# Side-chain changes in a nanobody against a DUF2551 protein

The nanobody covered a largely hydrophobic helical surface of a DUF2551 domain-containing protein, bordered by lysines and by a proline-containing loop near the C-terminus. All structures were predicted, and every judgment of binding was computed from them rather than measured.

Target sequence: MGSIRSKIKSRVEKFIEVDSTGYRRAILCIFIKVKKATIDELHEMLGKKYNVSRNTVASMVGYIHSKLGILRSHKESYKTPMVYTLREEYLDLLMKVVNTPPESSNDAIA

Starting nanobody: QVQLQESGGGLVQPGGSLRLSCAASGTTLAGTYAGWYRQAPGKERELVASINFVDLTNYAESVEGRFTISRDNVKNTLYLQMNSLKPEDTAMYYCRDFDTKSWGQGTQVTVSS

In silico complex, binder last:
Amino acid sequence: MGSIRSKIKSRVEKFIEVDSTGYRRAILCIFIKVKKATIDELHEMLGKKYNVSRNTVASMVGYIHSKLGILRSHKESYKTPMVYTLREEYLDLLMKVVNTPPESSNDAIA
Amino acid sequence: QVQLQESGGGLVQPGGSLRLSCAASGTTLAGTYAGWYRQAPGKERELVASINFVDLTNYAESVEGRFTISRDNVKNTLYLQMNSLKPEDTAMYYCRDFDTKSWGQGTQVTVSS
């Protein structure tokens, strides 16, 4: 009985709920901040805090794109990398779900 | 050893401003999840503002538009700029580093005529 927004909210919550490494929450925070990025840009920004391979980042972005439904993808030309853009109608939803302190249950969050 | 030391609290009249500082040692605040909490007498400690590793900010509804969290990565210091202060902002304010799970000792803010 949920709206499309409610279903997307649930998918995002489940996606970060199982985030043992912190990578999933971090990728979503990056999208909230920059709105659009390539895999290489995401890998570079994640690399400031995490030791994560480019292939892992690509896999996670692919999942976010195909399963969460919150990104658009676009190539400027055949020579340029794919650019992933956060769908603006979900920005406020992501801010509420993803950009909250991890302290909801007394130091349980990494 | 991680240490967080708050300063900048004090007595101020309603409508006034204060800037709180939290100096960190034994950890680097750049790229961390950090924030400010407050606790008024007889109340639970509540989140006031937070900033994450990509500098996204989050504010309690009661302070939105009046308070601004920031950090200076060169000085390794977290700030809370508090404007348009109200008596209900009276509380002990604590710095929190969510990555190291560290607390500061607190700085008192009192808003009274």
């Amino acid at each position: 009985m949920g709206s499309i927004r409610s279903k997307i909210k649930s998918r995002v919550e489940k996606f970060i709920e199982v985030d043992s490494t912190g990578y999933r929450r971090a990728i979503l925070c990056i999208f909230i901040k920059v709105k659009k990025a390539t895999i290489d840009e995401l890998h570079e920004m994640l690399g400031k805090k995490y030791n994560v391979s480019r292939n892992t980042v690509a896999s996670m972005v692919g999942y976010i794109h195909s399963k969460l439904g919150i990104l658009r993808s676009h190539k400027e030309s055949y020579k340029t990398p794919m650019v992933y853009t956060l769908r603006e109608e979900y920005l406020d939803l992501l801010m509420k779900v993803v950009n909250t302190p991890p302290e909801s249950s007394n130091d349980a969050i990494a | 050893q991680v240490q967080l030391q708050e300063s900048g609290g004090g007595l101020v009249q309603p409508g006034g401003s204060l800037r709180l500082s939290c100096a960190a040692s034994g950890t680097t605040l750049a790229g961390t999840y950090a924030g400010w909490y407050r606790q008024a007498p007889g109340k639970e400690r509540e989140l006031v503002a937070s900033i994450n590793f990509v500098d996204l900010t989050n504010y309690a509804e009661s302070v939105e538009g009046r308070f601004t969290i920031s950090r200076d990565n060169v000085k390794n210091t977290l700030y809370l700029q508090m404007n348009s202060l109200k008596p209900e902002d009276t509380a002990m304010y604590y710095c929190r580093d969510f990555d190291t799970k560290s607390w500061g000792q607190g700085t008192q803010v009192t808003v009274s005529s």

Numbering is sequential along each chain and follows no antibody scheme. Each step changed the best design so far, called the incumbent.

## F53->Y/T57->I

F53->Y/T57->I was predicted to bind far worse. In CDR2, F53 had rested against target A26, I30 and K49, while T57 made a backbone hydrogen bond to target N99. The variant could not be placed reliably, and the two changes' effects could not be separated.

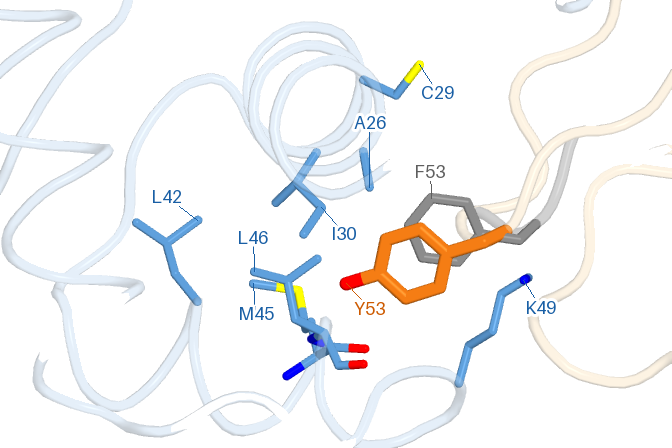
F53->Y near target A26, I30 and K49, with the old side chain gray, the new one orange and target residues blue. Each close-up shows one of several predicted models, with close polar atoms joined by dashes; a bond that most other predictions lack is treated as absent in the text.

## N58->Y

N58->Y came out far behind in the prediction. The CDR2 asparagine had hydrogen-bonded to the backbone of target N99. A bulky ring may not fit there, although no dependable complex emerged to show this.

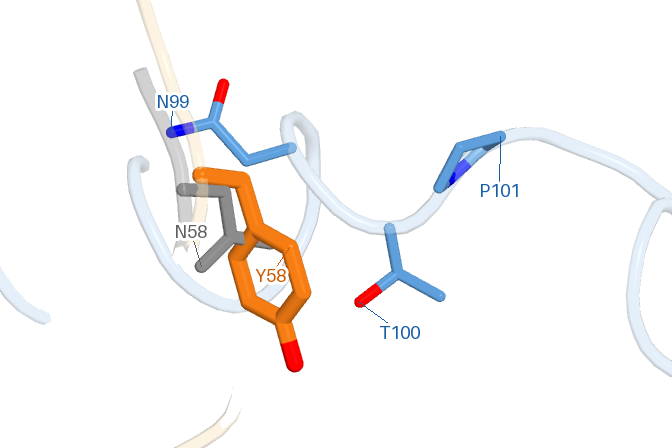
N58->Y beside target N99, T100 and P101.

## F53->H/T57->K

F53->H/T57->K was strongly disfavored by the calculation, and its placement was uncertain. Polar histidine may suit target A26 and I30 poorly, but the lysine introduced near target N99 could also have contributed.

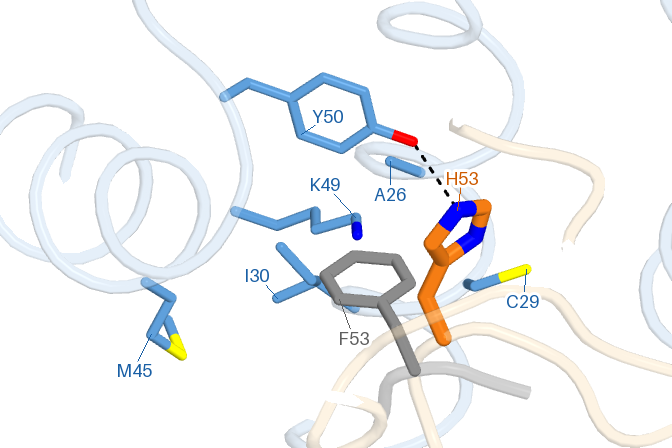
F53->H near target A26, I30 and K49.

## V54->E/F98->M

V54->E/F98->M was expected to reduce affinity sharply. V54 had touched target C29, and F98 in CDR3 had covered target P101 and P102. Burying a charge or removing a ring could each be costly, but the predicted complex was too uncertain to tell.

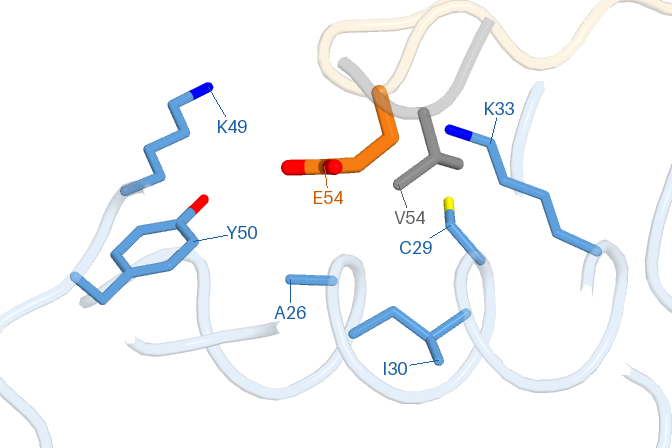
V54->E near target C29, I30 and K33.

## Y33->M

Y33->M fell far behind in the prediction, with no credible binding arrangement. The CDR1 tyrosine had lain against target P102, and flexible methionine probably replaced its flat surface poorly.

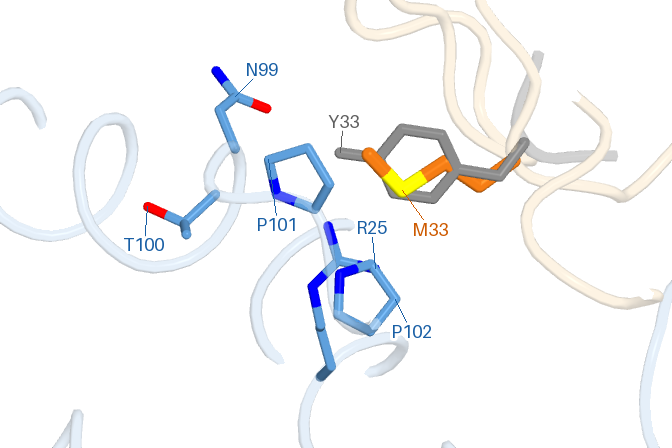
Y33->M beside target P101 and P102.

## Y33->F

Y33->F was predicted to bind worse. Without its hydroxyl, the ring traded target P102 for N99, T100 and P101, while binder L56 lost contact with target N99. An aromatic ring alone appeared insufficient.

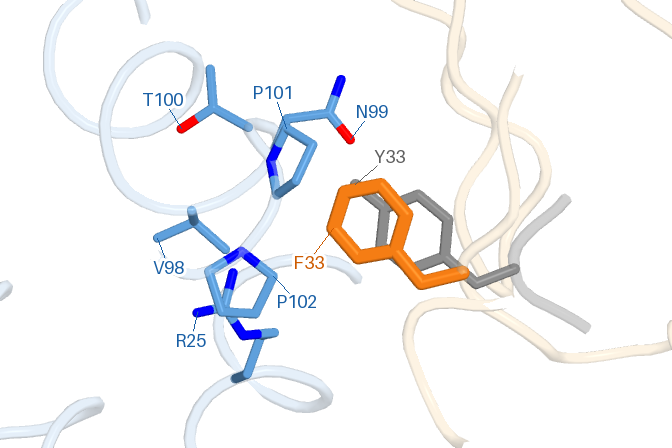
Y33->F beside target N99, T100, P101 and P102.

## F53->I

F53->I was heavily disfavored by the calculation. It removed the ring that had met target A26, I30 and K49, and no trustworthy structure showed how the smaller side chain would sit.

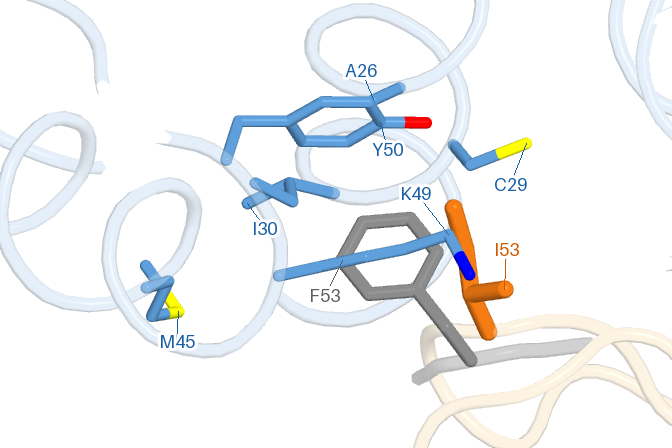
F53->I laid onto the earlier design's pose, near target A26, I30 and K49.

## Y33->M/L56->I

Y33->M/L56->I was predicted to bind much worse and had no settled placement. L56 in CDR2 had contacted target C29, I32, K33 and N99. Since Y33->M alone had fared similarly, this step said little about isoleucine.

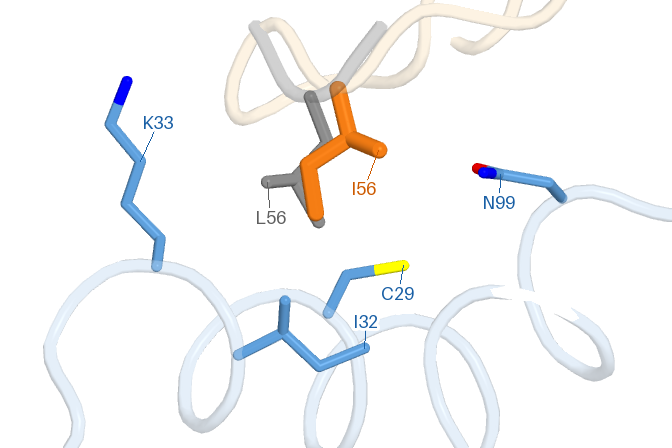
L56->I among target C29, I32, K33 and N99.

## G31->N/F53->L

G31->N/F53->L trailed far behind in the prediction. Both original residues had engaged target K49, G31 in CDR1 through a backbone hydrogen bond. Without a reliable complex, the cause remained unresolved.

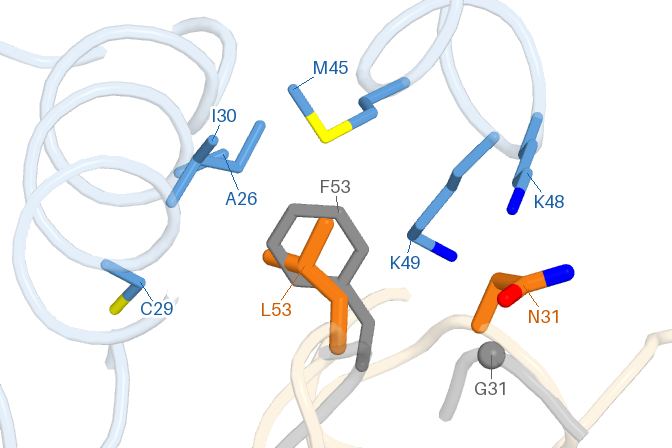
G31->N/F53->L near target I30, K48 and K49.

## Y33->W

Y33->W was expected to enhance affinity and became the incumbent. Where tyrosine had met target P102, tryptophan reached target R25, C29, N99, T100, P101 and P102. The larger indole plausibly helped by bridging the helical surface and the loop. Framework W103 also gained contact with target I109.

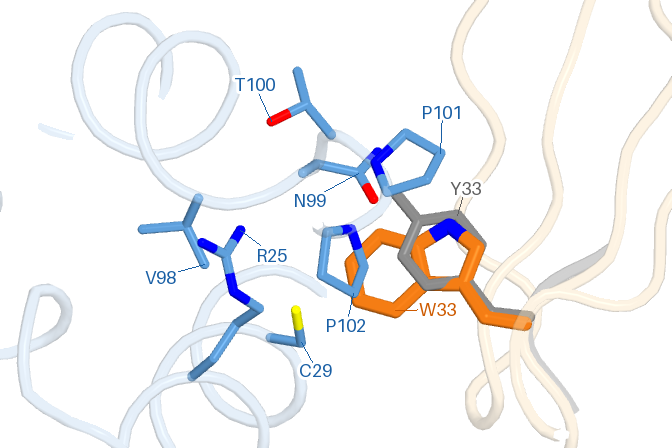
Y33->W among target R25, C29, N99, P101 and P102.

## N52->Q/D55->E

N52->Q/D55->E came out ahead in the prediction, and both CDR2 changes were kept. Glutamine preserved the hydrogen bond to target N99, added one to the backbone of target V98 and touched target C29. Either acid at position 55 only grazed target K33.

Binder F53 gained target M45, L46 and Y50, while S50 left target P101, and V54 and T57 lost backbone hydrogen bonds to the target. Glutamine's longer reach seemed the likelier benefit, but it was never tested alone.

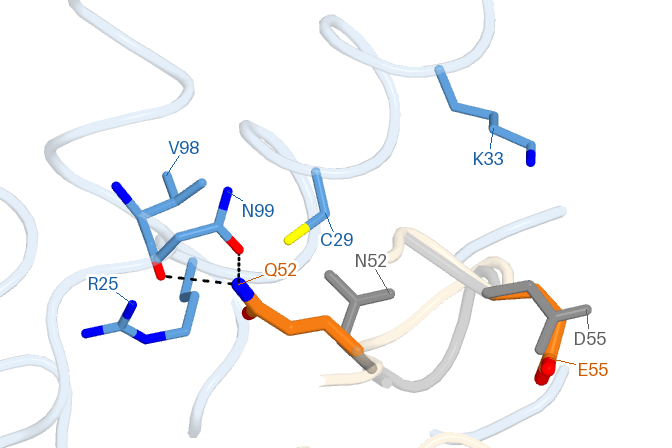
N52->Q/D55->E near target C29, K33, V98 and N99.

## R96->N

R96->N was disfavored by the calculation. The CDR3 arginine had only brushed target S105 and A108, and asparagine made no lasting contact. Such faint contacts did not explain the loss.

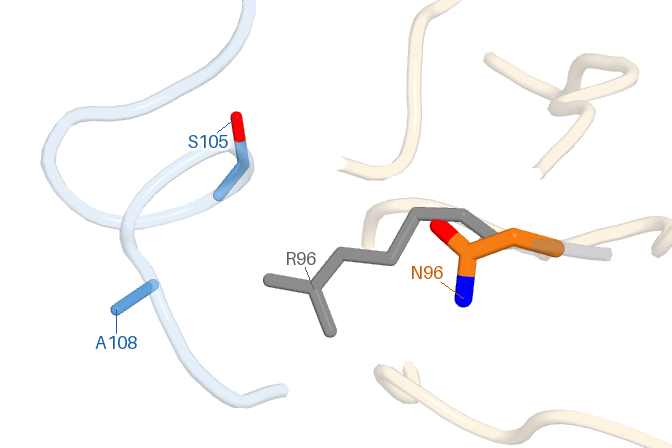
R96->N near target S105 and A108.

## F53->I, revisited

This time F53->I was predicted to bind better, and it was carried forward. Isoleucine retained target A26, L46 and Y50 but released I30, M45 and K49. Binder T32 replaced G31 as a hydrogen-bond partner of target K49, V54 exchanged target C29 for M45, and L56 gained target M95.

The smaller side chain apparently let its neighbors resettle. The reversal from the earlier attempt suggested that this required support from some or all of W33, Q52 and E55.

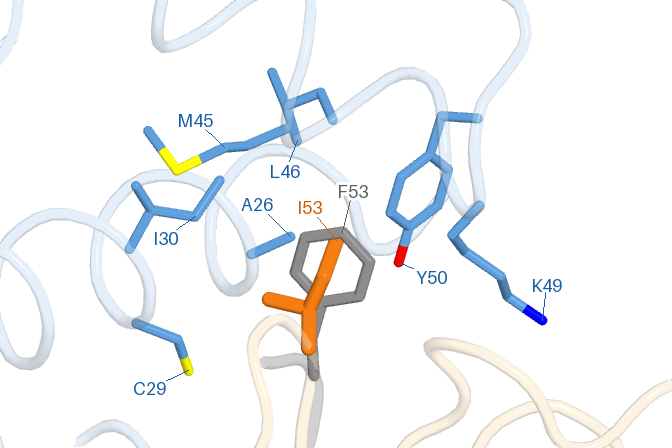
F53->I among target A26, L46 and Y50.

## I53->Y/E55->D

I53->Y/E55->D was expected to reduce affinity greatly. Tyrosine recovered phenylalanine's contacts and hydrogen-bonded to the backbone of target M45 and L46, while position 55 stayed peripheral. However, binder T32 lost target K49 and V54 lost target M45, as older G31 and V54 contacts returned. The ring may have undone a preferable arrangement, although E55->D could not be excluded.

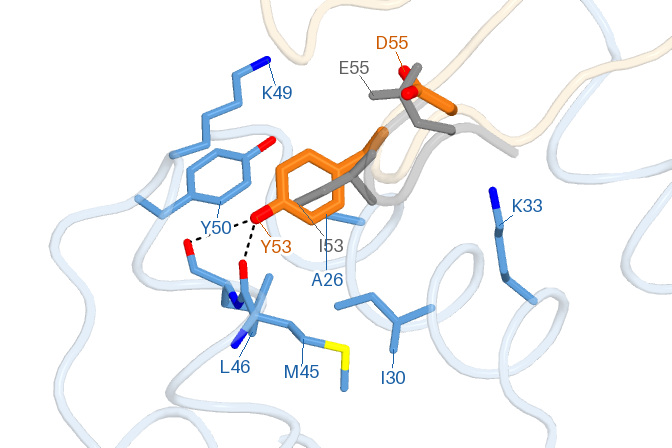
I53->Y/E55->D near target K33, M45, L46 and K49.

## D99->E

D99->E left predicted affinity essentially unchanged and was not adopted. Both CDR3 acids formed a salt bridge with target K49, whose flexibility probably absorbed the extra length.

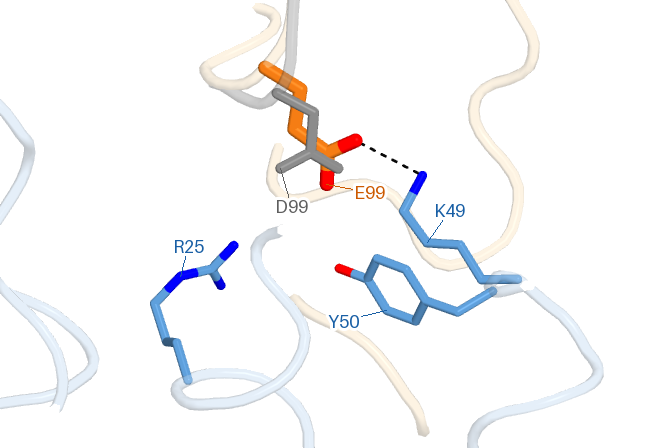
D99->E near target R25, K49 and Y50.

## G31->H/L56->I

G31->H/L56->I came out far behind in the prediction. Histidine pressed against target K48 and K49, where glycine had only skimmed K49, and isoleucine added target K33 to leucine's contacts. Yet binder T32, W33 and I53 lost target K49, N99 and L46, respectively. Added bulk or altered branching may have displaced these neighbors.

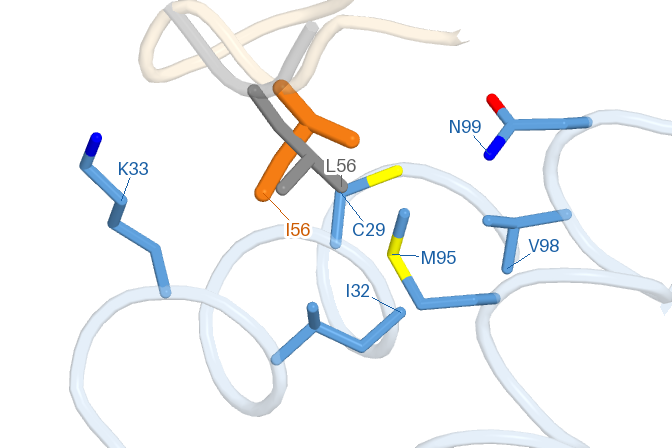
L56->I among target C29, I32, K33 and M95.

## N58->S/R96->K

N58->S/R96->K drew about level in the calculation, so the incumbent stayed. Serine kept asparagine's contact with target N99 but lost M95. Arginine had lightly touched target D107, whereas lysine found no steady partner. Given the earlier R96->N result, positive charge may have mattered more than direct contact.

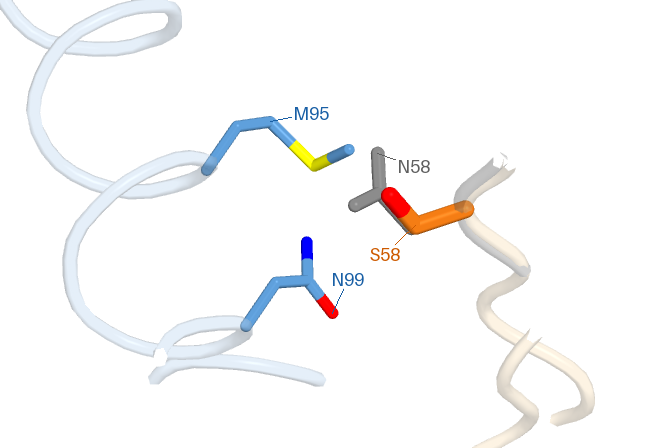
N58->S beside target M95 and N99.

## F98->L

F98->L was predicted to bind worse. Leucine still met target P101 and P102, so the partners alone did not explain the result. Aromatic faces stack well against proline rings, an interaction that leucine presumably could not match.

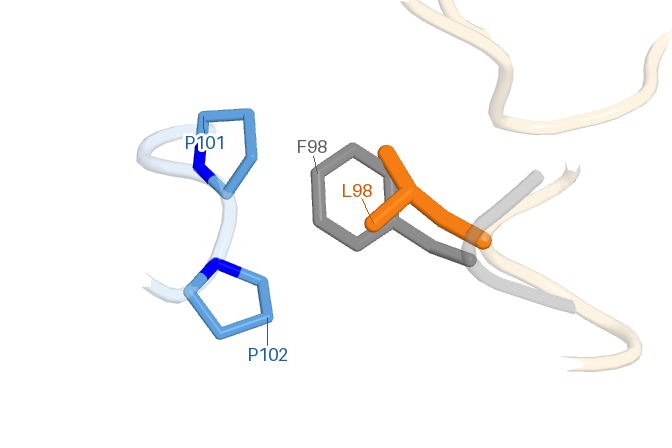
F98->L beside target P101 and P102.

## L56->Y/F98->Y

L56->Y/F98->Y was strongly disfavored by the calculation and yielded no convincing complex. Tyrosine may have crowded leucine's site among target C29, I32 and M95, or the added hydroxyl may have been unwelcome beside the target prolines.

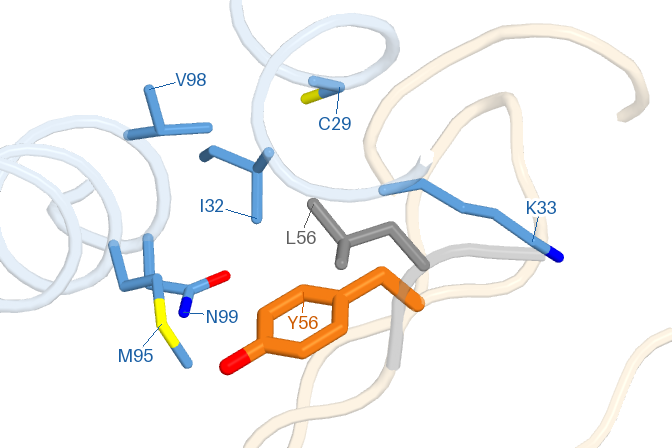
L56->Y near target C29, I32 and M95.

## The final design and the target's preferences

The best design carried Y33->W/N52->Q/F53->I/D55->E. It had a confidently modelled interface and was predicted to bind far better than the starting nanobody.

Final nanobody: QVQLQESGGGLVQPGGSLRLSCAASGTTLAGTWAGWYRQAPGKERELVASIQIVELTNYAESVEGRFTISRDNVKNTLYLQMNSLKPEDTAMYYCRDFDTKSWGQGTQVTVSS

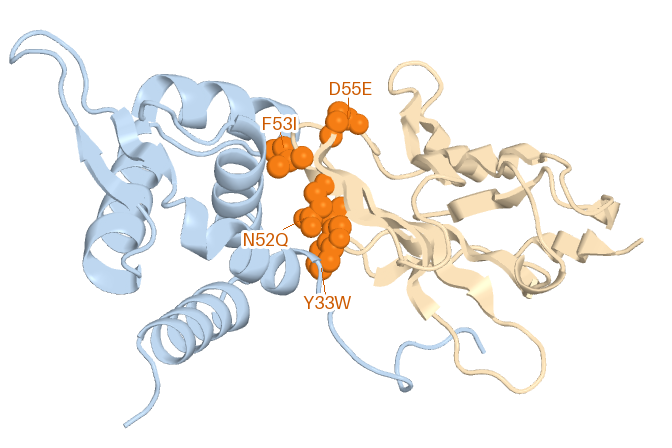
The final complex, with the target pale blue, the binder pale orange and side chains that differ from the start as orange spheres.

The predictions favored aromatic faces against target P101 and P102: tryptophan at binder position 33 and phenylalanine at 98. On the helical surface they favored the compact aliphatic set I53, V54 and L56, although I53 helped only after the other retained changes. Polar contacts completed the interface, with Q52 bonding to target V98 and N99, and T32 and an acid at 99 engaging target K49. A small polar residue at 58 and a positive one at 96 appeared acceptable.

The calculations argued against methionine or phenylalanine at binder position 33, tyrosine at 58, asparagine at 96 and leucine at 98. Polar rings at 53, charge at 54 and replacements of G31 or L56 were also disfavored, but only in paired changes. Overall, the predictions favored side chains that fitted together, and extra contacts did not by themselves ensure an advantage.